The target is a TusA-related sulfurtransferase from Proteinivoraceae: MRKLDARGLACPEPLLMFKRELDLGGSFQLTVDSNVAKENISRFCNSKGVKYQLEEEGAEYTFKVGS

The starting antibody Fv, with VH and VL each numbered sequentially, is: VH: QVQLVQSGAEVKKPGSSVKVSCKASGGSFSDGIIGWVRQAPGQGLEWVGSVFPMLDRANYARKFQGRVTITADKSSNIAYMELTSLRFEDTAVYYCARTEPHETDGVIRYNVYALAVWGQGTTVTVSS VL: QSALTQPPSASGSPGQSVTISCTGTYNDKKFVDRVSWYQQHAGKVPKLMIFEASKRPSGVPDRFSGSKSGNTASLTVSGLQAEDEADYYCSSYDTEKSERVFGGGTKLTVL

Structure prediction before any mutation:
């Protein structure tokens, strides 16, 4: 499983990185640290039917895709 | 270690444009952010903008929005900053600088805040 | 005026410690957690000294240290040496404006 820390990236870069990792296939997780980034990624996944788990800890959000 | 080498000094008239290059060597290019920072004579550091080549995404400081274009050519490992409609107050040294991502405990961290490697600077003088 | 405020100058004698502050005008803890510090000698390019408030890159002496409290990041230079005389800039990301910012700089004089 690929693990990426995208905290601090300016919008929409967290979503762009998520899309890039999704296109590579397989399983990955991506951590972001803004509510806007979390909402954008969630909205994208829901609209495209992408299955994911979301873990929240404080102001950090980890998306897990695959496996 | 990544090294950044910038193009040479430029003398420009008001209203013209300048395009500064920043060539990266000795390391990975596309997974770091290339930022541009300028410094007018006797003044502090000022953020201009950046490009993240891996994501094909540029970001510009609001002060420069509409006048600056920042790009990267991944095949040549060169980033560019073009500033248009030059004014006398654009006289400055323009630095490129790069973040260095690193991996810790299996996690890739993009370290987007830390400009770890700096180019030598390019002096741009705007005069009539 | 910058979103990061630094004192314009600081000074100390050889062997002493000097602390330079960098105070944000935003109530955003991530802003302070992401502060980096740059050293610039006269006529030279800036050099990264501290990142993520307190981390030191390889090759930077451990007498340079960073800390944070509230909306203020601090750079401490201990065991002050003549070569530490330089301008010091803090930098972080302004989440309201979605852009990176620098403090105004602090000229450190070694007496």

Every structure and binding change here is a computational prediction, not a measurement.

VH Ile33, in CDR-H1, just grazes target Leu9. What does I33L do to affinity? It reduces it, the prediction says, and the starting design remains the current lead. Leucine makes no lasting contact with the target. The two side chains are the same size, so the position of the branch probably matters.

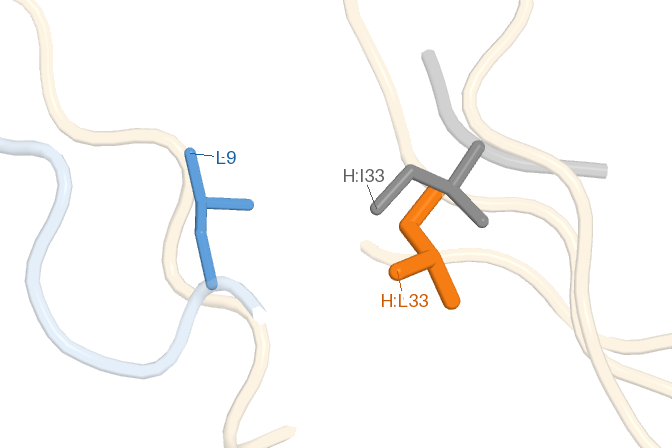
VH I33L is shown near target Leu9, with the old side chain gray, the new one orange and the target blue. Dashes in these pictures mark polar contacts in a single prediction; only those that persist from model to model count as bonds in the text.

VH Gly106, in CDR-H3, lightly brushes target Lys3. What is the predicted consequence of G106S for binding? Decline, and a large one. Serine still brushes that lysine, and contacts even appear between VH Tyr110 and target Leu9 and between VL Glu52 and target Arg7. These do not explain the loss; perhaps the loop needs glycine's backbone freedom.

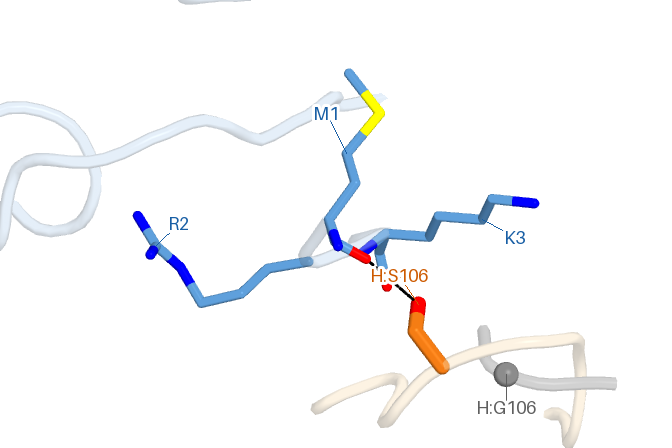
VH G106S is shown with target Met1, Arg2 and Lys3.

Further along CDR-H3, VH Tyr110 rests against target Leu4 and Met17, while VH Tyr113 lies on target Gly8 and hydrogen-bonds to its backbone. Is Y110E/Y113R a good idea or a bad one? A bad one: predicted binding drops sharply. The glutamate loses touch with the target, the arginine reaches Gly8 without the hydrogen bond, and VH Ile108 loses its backbone bond to target Lys3. A charge plausibly suits the greasy Leu4 and Met17 patch poorly, though either mutation could contribute.

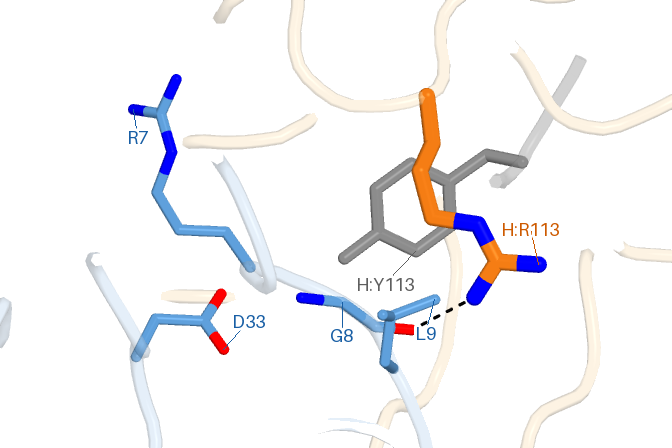
VH Y113R is shown with target Arg7, Gly8, Leu9 and Asp33.

VH Arg109, also in CDR-H3, forms a salt bridge with target Asp5 but sits near the like charge of target Arg7. What does R109L do to affinity? It greatly reduces it in the model. Leucine still touches Asp5, but the salt bridge goes, as does the backbone bond from VH Ile108 to that aspartate. Despite new salt bridges elsewhere, the original pairing seems worth more than any relief from repulsion.

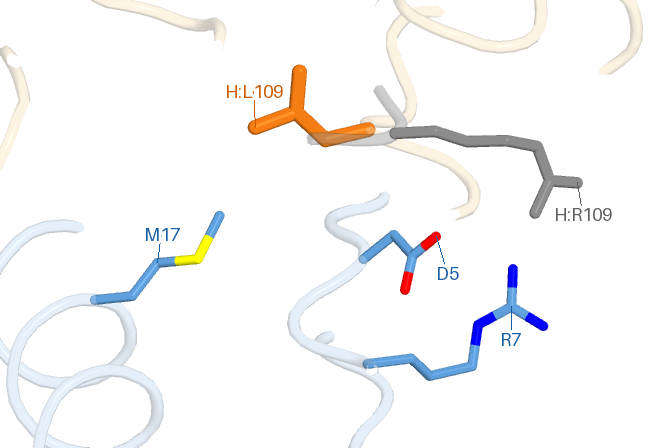
VH R109L is shown with target Asp5, Arg7 and Met17.

VH Tyr110 spans target Leu4 and Met17, and its loop neighbour VH Val112 sits against target Gly8. Which word describes predicted binding after Y110L/V112M? Decline, by a wide margin. The methionine keeps the Gly8 contact, but the leucine reaches only Met17. Being hydrophobic may not be enough without the ring's reach, although the paired change leaves the cause open.

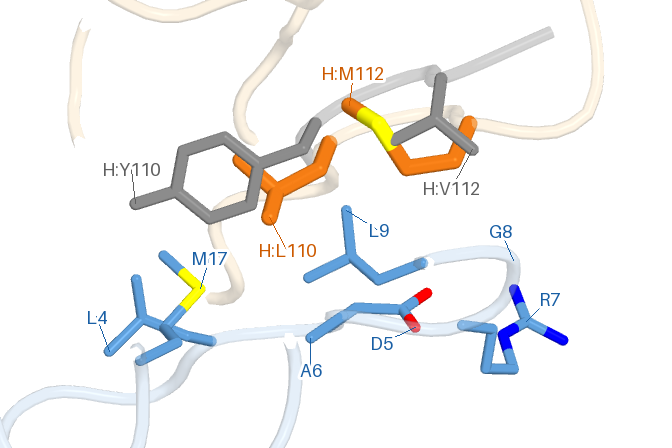
VH Y110L/V112M is shown with target Leu4 through Leu9 and Met17.

VH Gly32, in CDR-H1, has no regular contact with the target. Is G32A a good idea or a bad one? A good one: predicted affinity rises, and this variant becomes the current lead. Alanine makes no regular contact either, so the interface offers no explanation. It may steady the loop by restricting its backbone.

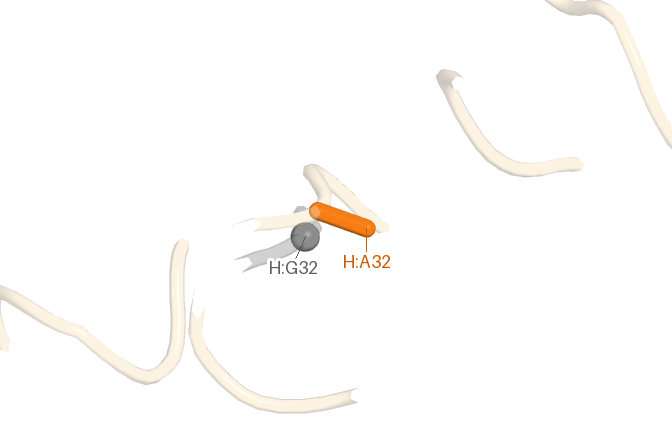
VH G32A is shown with no target residue close enough to draw.

VH Arg57, in CDR-H2, lies against target Pro12, Glu13 and Leu16, while VH Gly106 grazes target Lys3. What does R57E/G106A do to affinity? It is predicted to reduce it severely. The variant cannot be placed reliably on the target, so its contacts are unknown. Glutamate might be repelled by target Glu13, and alanine might strain CDR-H3, but the trial cannot separate the two.

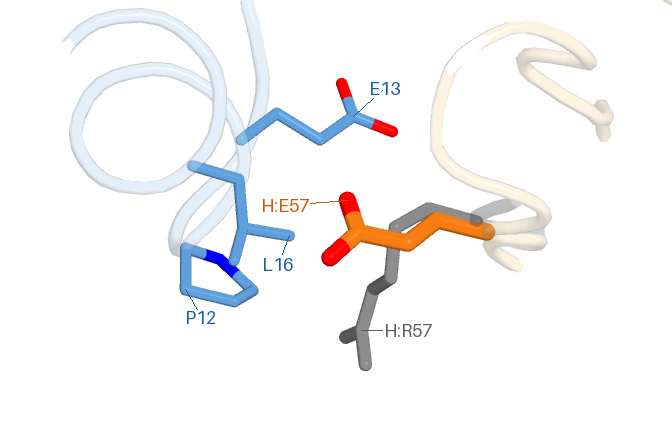
VH R57E is laid onto the earlier design's pose beside target Pro12, Glu13 and Leu16.

Nearby in CDR-H2, VH Asn59 hydrogen-bonds to target Glu13. What happens to binding with N59M? Decline, computed to be steep. No trustworthy arrangement of the complex emerges. Methionine's side chain cannot donate that hydrogen bond, so the likely cost is depriving a charged group of a polar partner.

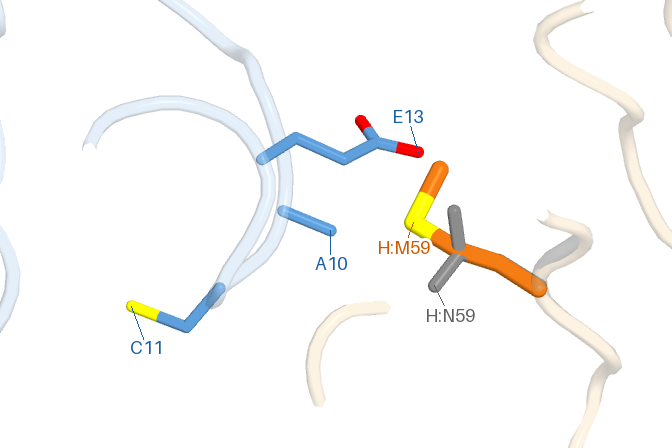
VH N59M is laid onto the earlier design's pose beside target Ala10, Cys11 and Glu13.

In the current lead, VH Tyr113 leans on target Arg7 and Gly8 and hydrogen-bonds to the Gly8 backbone and target Asp33. Is Y113E a good idea or a bad one? Neither, really: predicted binding holds about steady, and the mutation is not kept. Glutamate makes no persistent target contact, and VH Arg109 fits less closely against target Asp5. The tyrosine's contacts apparently matter less than they seem to, or something unseen compensates.

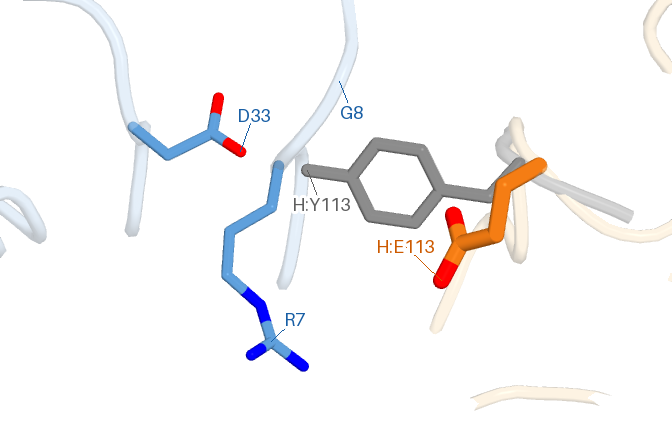
VH Y113E is shown with target Arg7, Gly8 and Asp33.

VH Met54, in CDR-H2, rests on Arg20 in the target's helix. What does M54F do to affinity? It lowers it greatly, according to the model, which leaves the variant's placement uncertain. A rigid ring may fail to fit where a flexible methionine can adapt to the surface.

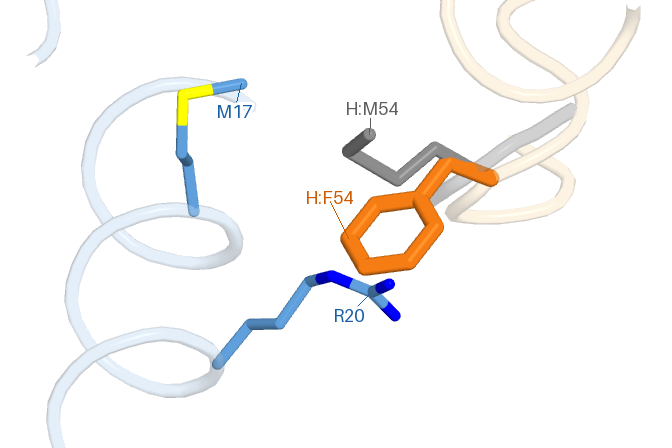
VH M54F is laid onto the earlier design's pose beside target Met17 and Arg20.

VH Leu55 nestles among Glu13, Leu16 and Met17 on that same target helix, and VH Tyr110 meets target Leu4 and Met17. What is the prediction for binding with L55Y/Y110F? Decline, and a heavy one. The new contacts cannot be read with confidence. Tyrosine could crowd the helix, or phenylalanine could miss the hydroxyl it lacks; neither is tested alone.

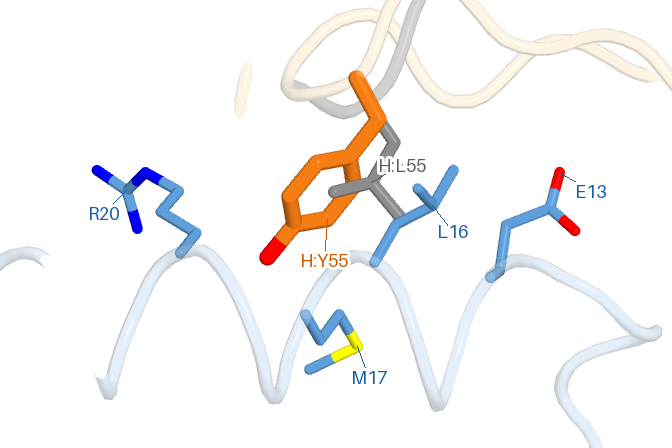
VH L55Y is shown with target Glu13, Leu16, Met17 and Arg20.

VH Gly106 skims target Lys3, and VH Tyr113 engages target Arg7, Gly8 and Asp33. Is G106Q/Y113H a good idea or a bad one? A bad one: modelled binding falls a long way. The glutamine only grazes target Arg2 and Lys3, and the histidine only grazes Arg7. Since Y113E sheds the tyrosine's contacts at little cost, replacing the glycine is the likelier cause, though unproven.

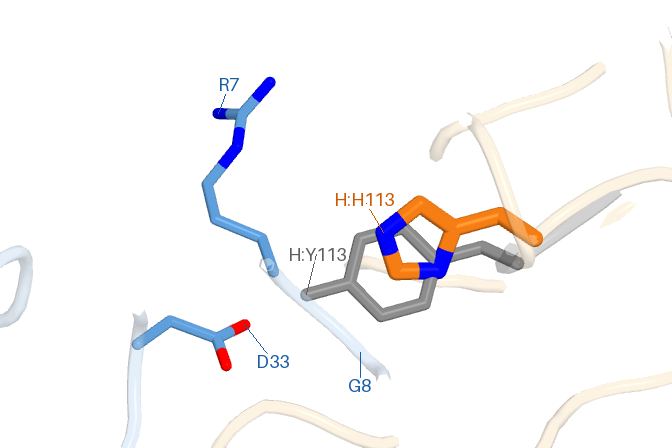
VH Y113H is shown with target Arg7, Gly8 and Asp33.

VH Gly106 has that faint contact with a positive residue, target Lys3. What, then, does G106E do to affinity? It reduces the predicted affinity. Glutamate merely brushes target Met1 and Lys3, forming no salt bridge, while VL Thr95 gains contact with target Gly8. The penalty is milder than with the smaller serine, which suggests lost backbone freedom more than simple crowding.

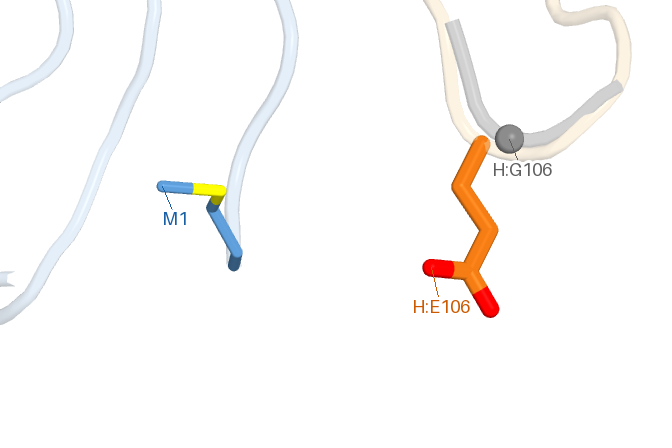
VH G106E is shown with target Met1.

VH His102 belongs to CDR-H3 but makes no sustained contact with the target. Which word sums up predicted binding with H102S? Improvement, and the mutation joins VH G32A in the current lead. Serine also stays clear of the target, so contacts do not account for the gain. A small polar residue may help the loop settle into its binding shape.

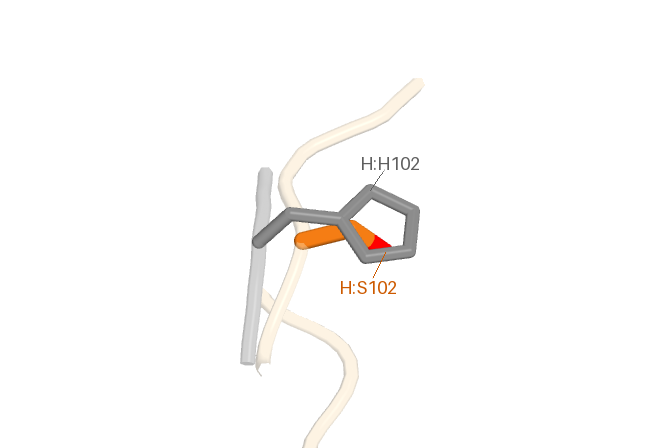
VH H102S is shown with no target residue close enough to draw.

VH Gly106 still grazes target Lys3, and VH Tyr113 now lies on target Gly8, bonded to its backbone. Is G106W/Y113L a good idea or a bad one? A bad one, with a large drop in expected binding. For all its bulk, tryptophan only skims target Met1 and Lys3, and leucine keeps a faint touch on Gly8 without the hydrogen bond. Losing the glycine is again a plausible cause, but the leucine may share the blame.

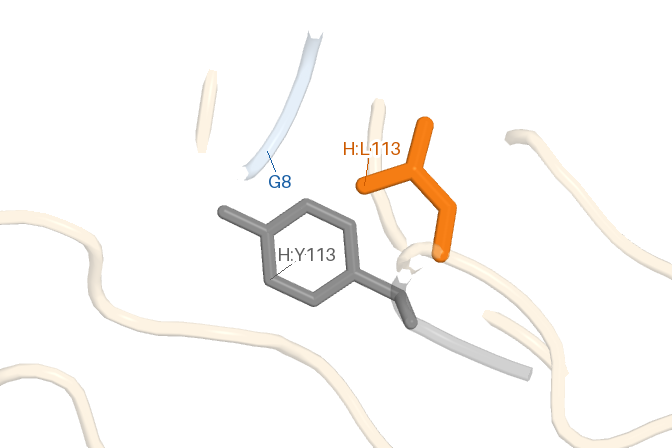
VH Y113L is shown with target Gly8.

VL Thr95, in CDR-L3, has no stable target contact in the current lead. What does T95Q do to affinity? It leaves the predicted affinity about where it is, so the current lead stands. The longer glutamine just reaches target Ser34, probably too lightly to matter.

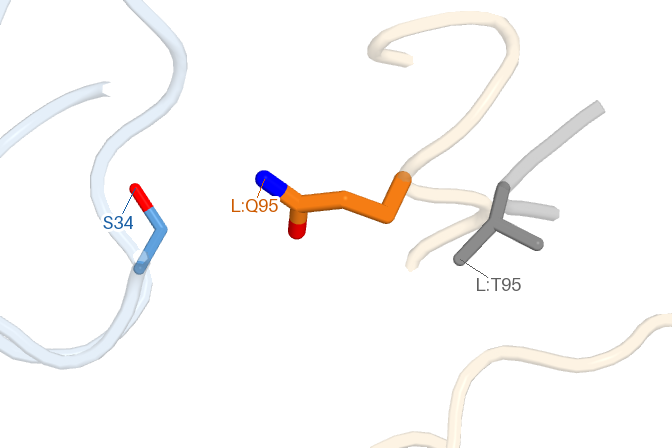
VL T95Q is shown with target Ser34.

VH Arg57 lies along target Pro12, Glu13 and Leu16, while VL Thr95 holds no firm contact. What is predicted for binding with VH R57H/VL T95Q? Improvement, and both mutations enter the current lead. Histidine keeps the arginine's contacts and adds a hydrogen bond to Glu13. Glutamine now hydrogen-bonds to target Asp33 and the backbone of target Leu9. Because T95Q alone changes little, the histidine appears necessary, either for its own bond or for letting the glutamine engage.

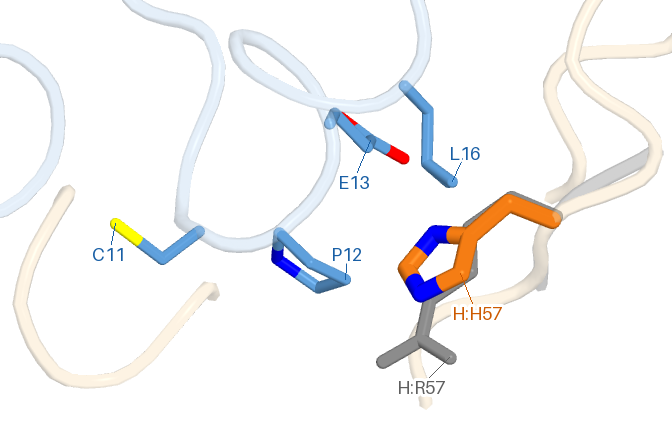
VH R57H is shown with target Cys11, Pro12, Glu13 and Leu16.

The best design overall carries VH G32A/R57H/H102S and VL T95Q. It is predicted to bind far better than the start, with a confidently modelled interface.

Its sequence is: VH: QVQLVQSGAEVKKPGSSVKVSCKASGGSFSDAIIGWVRQAPGQGLEWVGSVFPMLDHANYARKFQGRVTITADKSSNIAYMELTSLRFEDTAVYYCARTEPSETDGVIRYNVYALAVWGQGTTVTVSS VL: QSALTQPPSASGSPGQSVTISCTGTYNDKKFVDRVSWYQQHAGKVPKLMIFEASKRPSGVPDRFSGSKSGNTASLTVSGLQAEDEADYYCSSYDQEKSERVFGGGTKLTVL

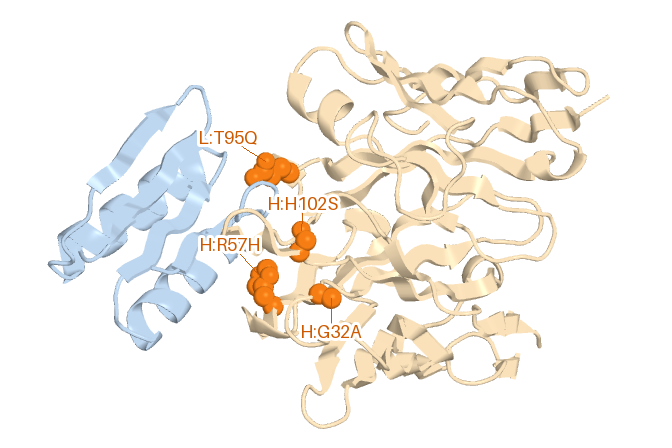
The whole final complex is shown with the target pale blue, the binder pale orange and the side chains that differ from the start as orange spheres.

So what does this target want from a binder? Along its strand, the predictions favor a CDR-H3 that pairs backbone to backbone, through VH Ile108 with target Lys3 and Asp5. Beside it they favor a positive VH Arg109 for target Asp5 and, judging only from paired mutations, an aromatic VH Tyr110 across target Leu4 and Met17.

On the helix, they favor nonaromatic hydrophobic side chains at VH Met54 and Leu55, with hydrogen-bond donors for target Glu13 at VH His57 and Asn59. In the target's loops, Asp33 takes polar partners in VL Lys30, Arg34 and Gln95, while VH Phe52 and Val112 cover target Leu9. VH Tyr113 looks more negotiable than its contacts suggest. Away from the contact surface, alanine at VH 32 and serine at VH 102 each help, possibly by shaping their loops.

The predictions argue against replacing VH Gly106, swapping VH Ile33 for leucine, putting a ring at VH 54, or trading the polar side chains at VH 59 and 109 for greasy ones. Less certainly, because these come with other mutations, they also discourage a ring at VH 55 and a negative charge at VH 57 or 110.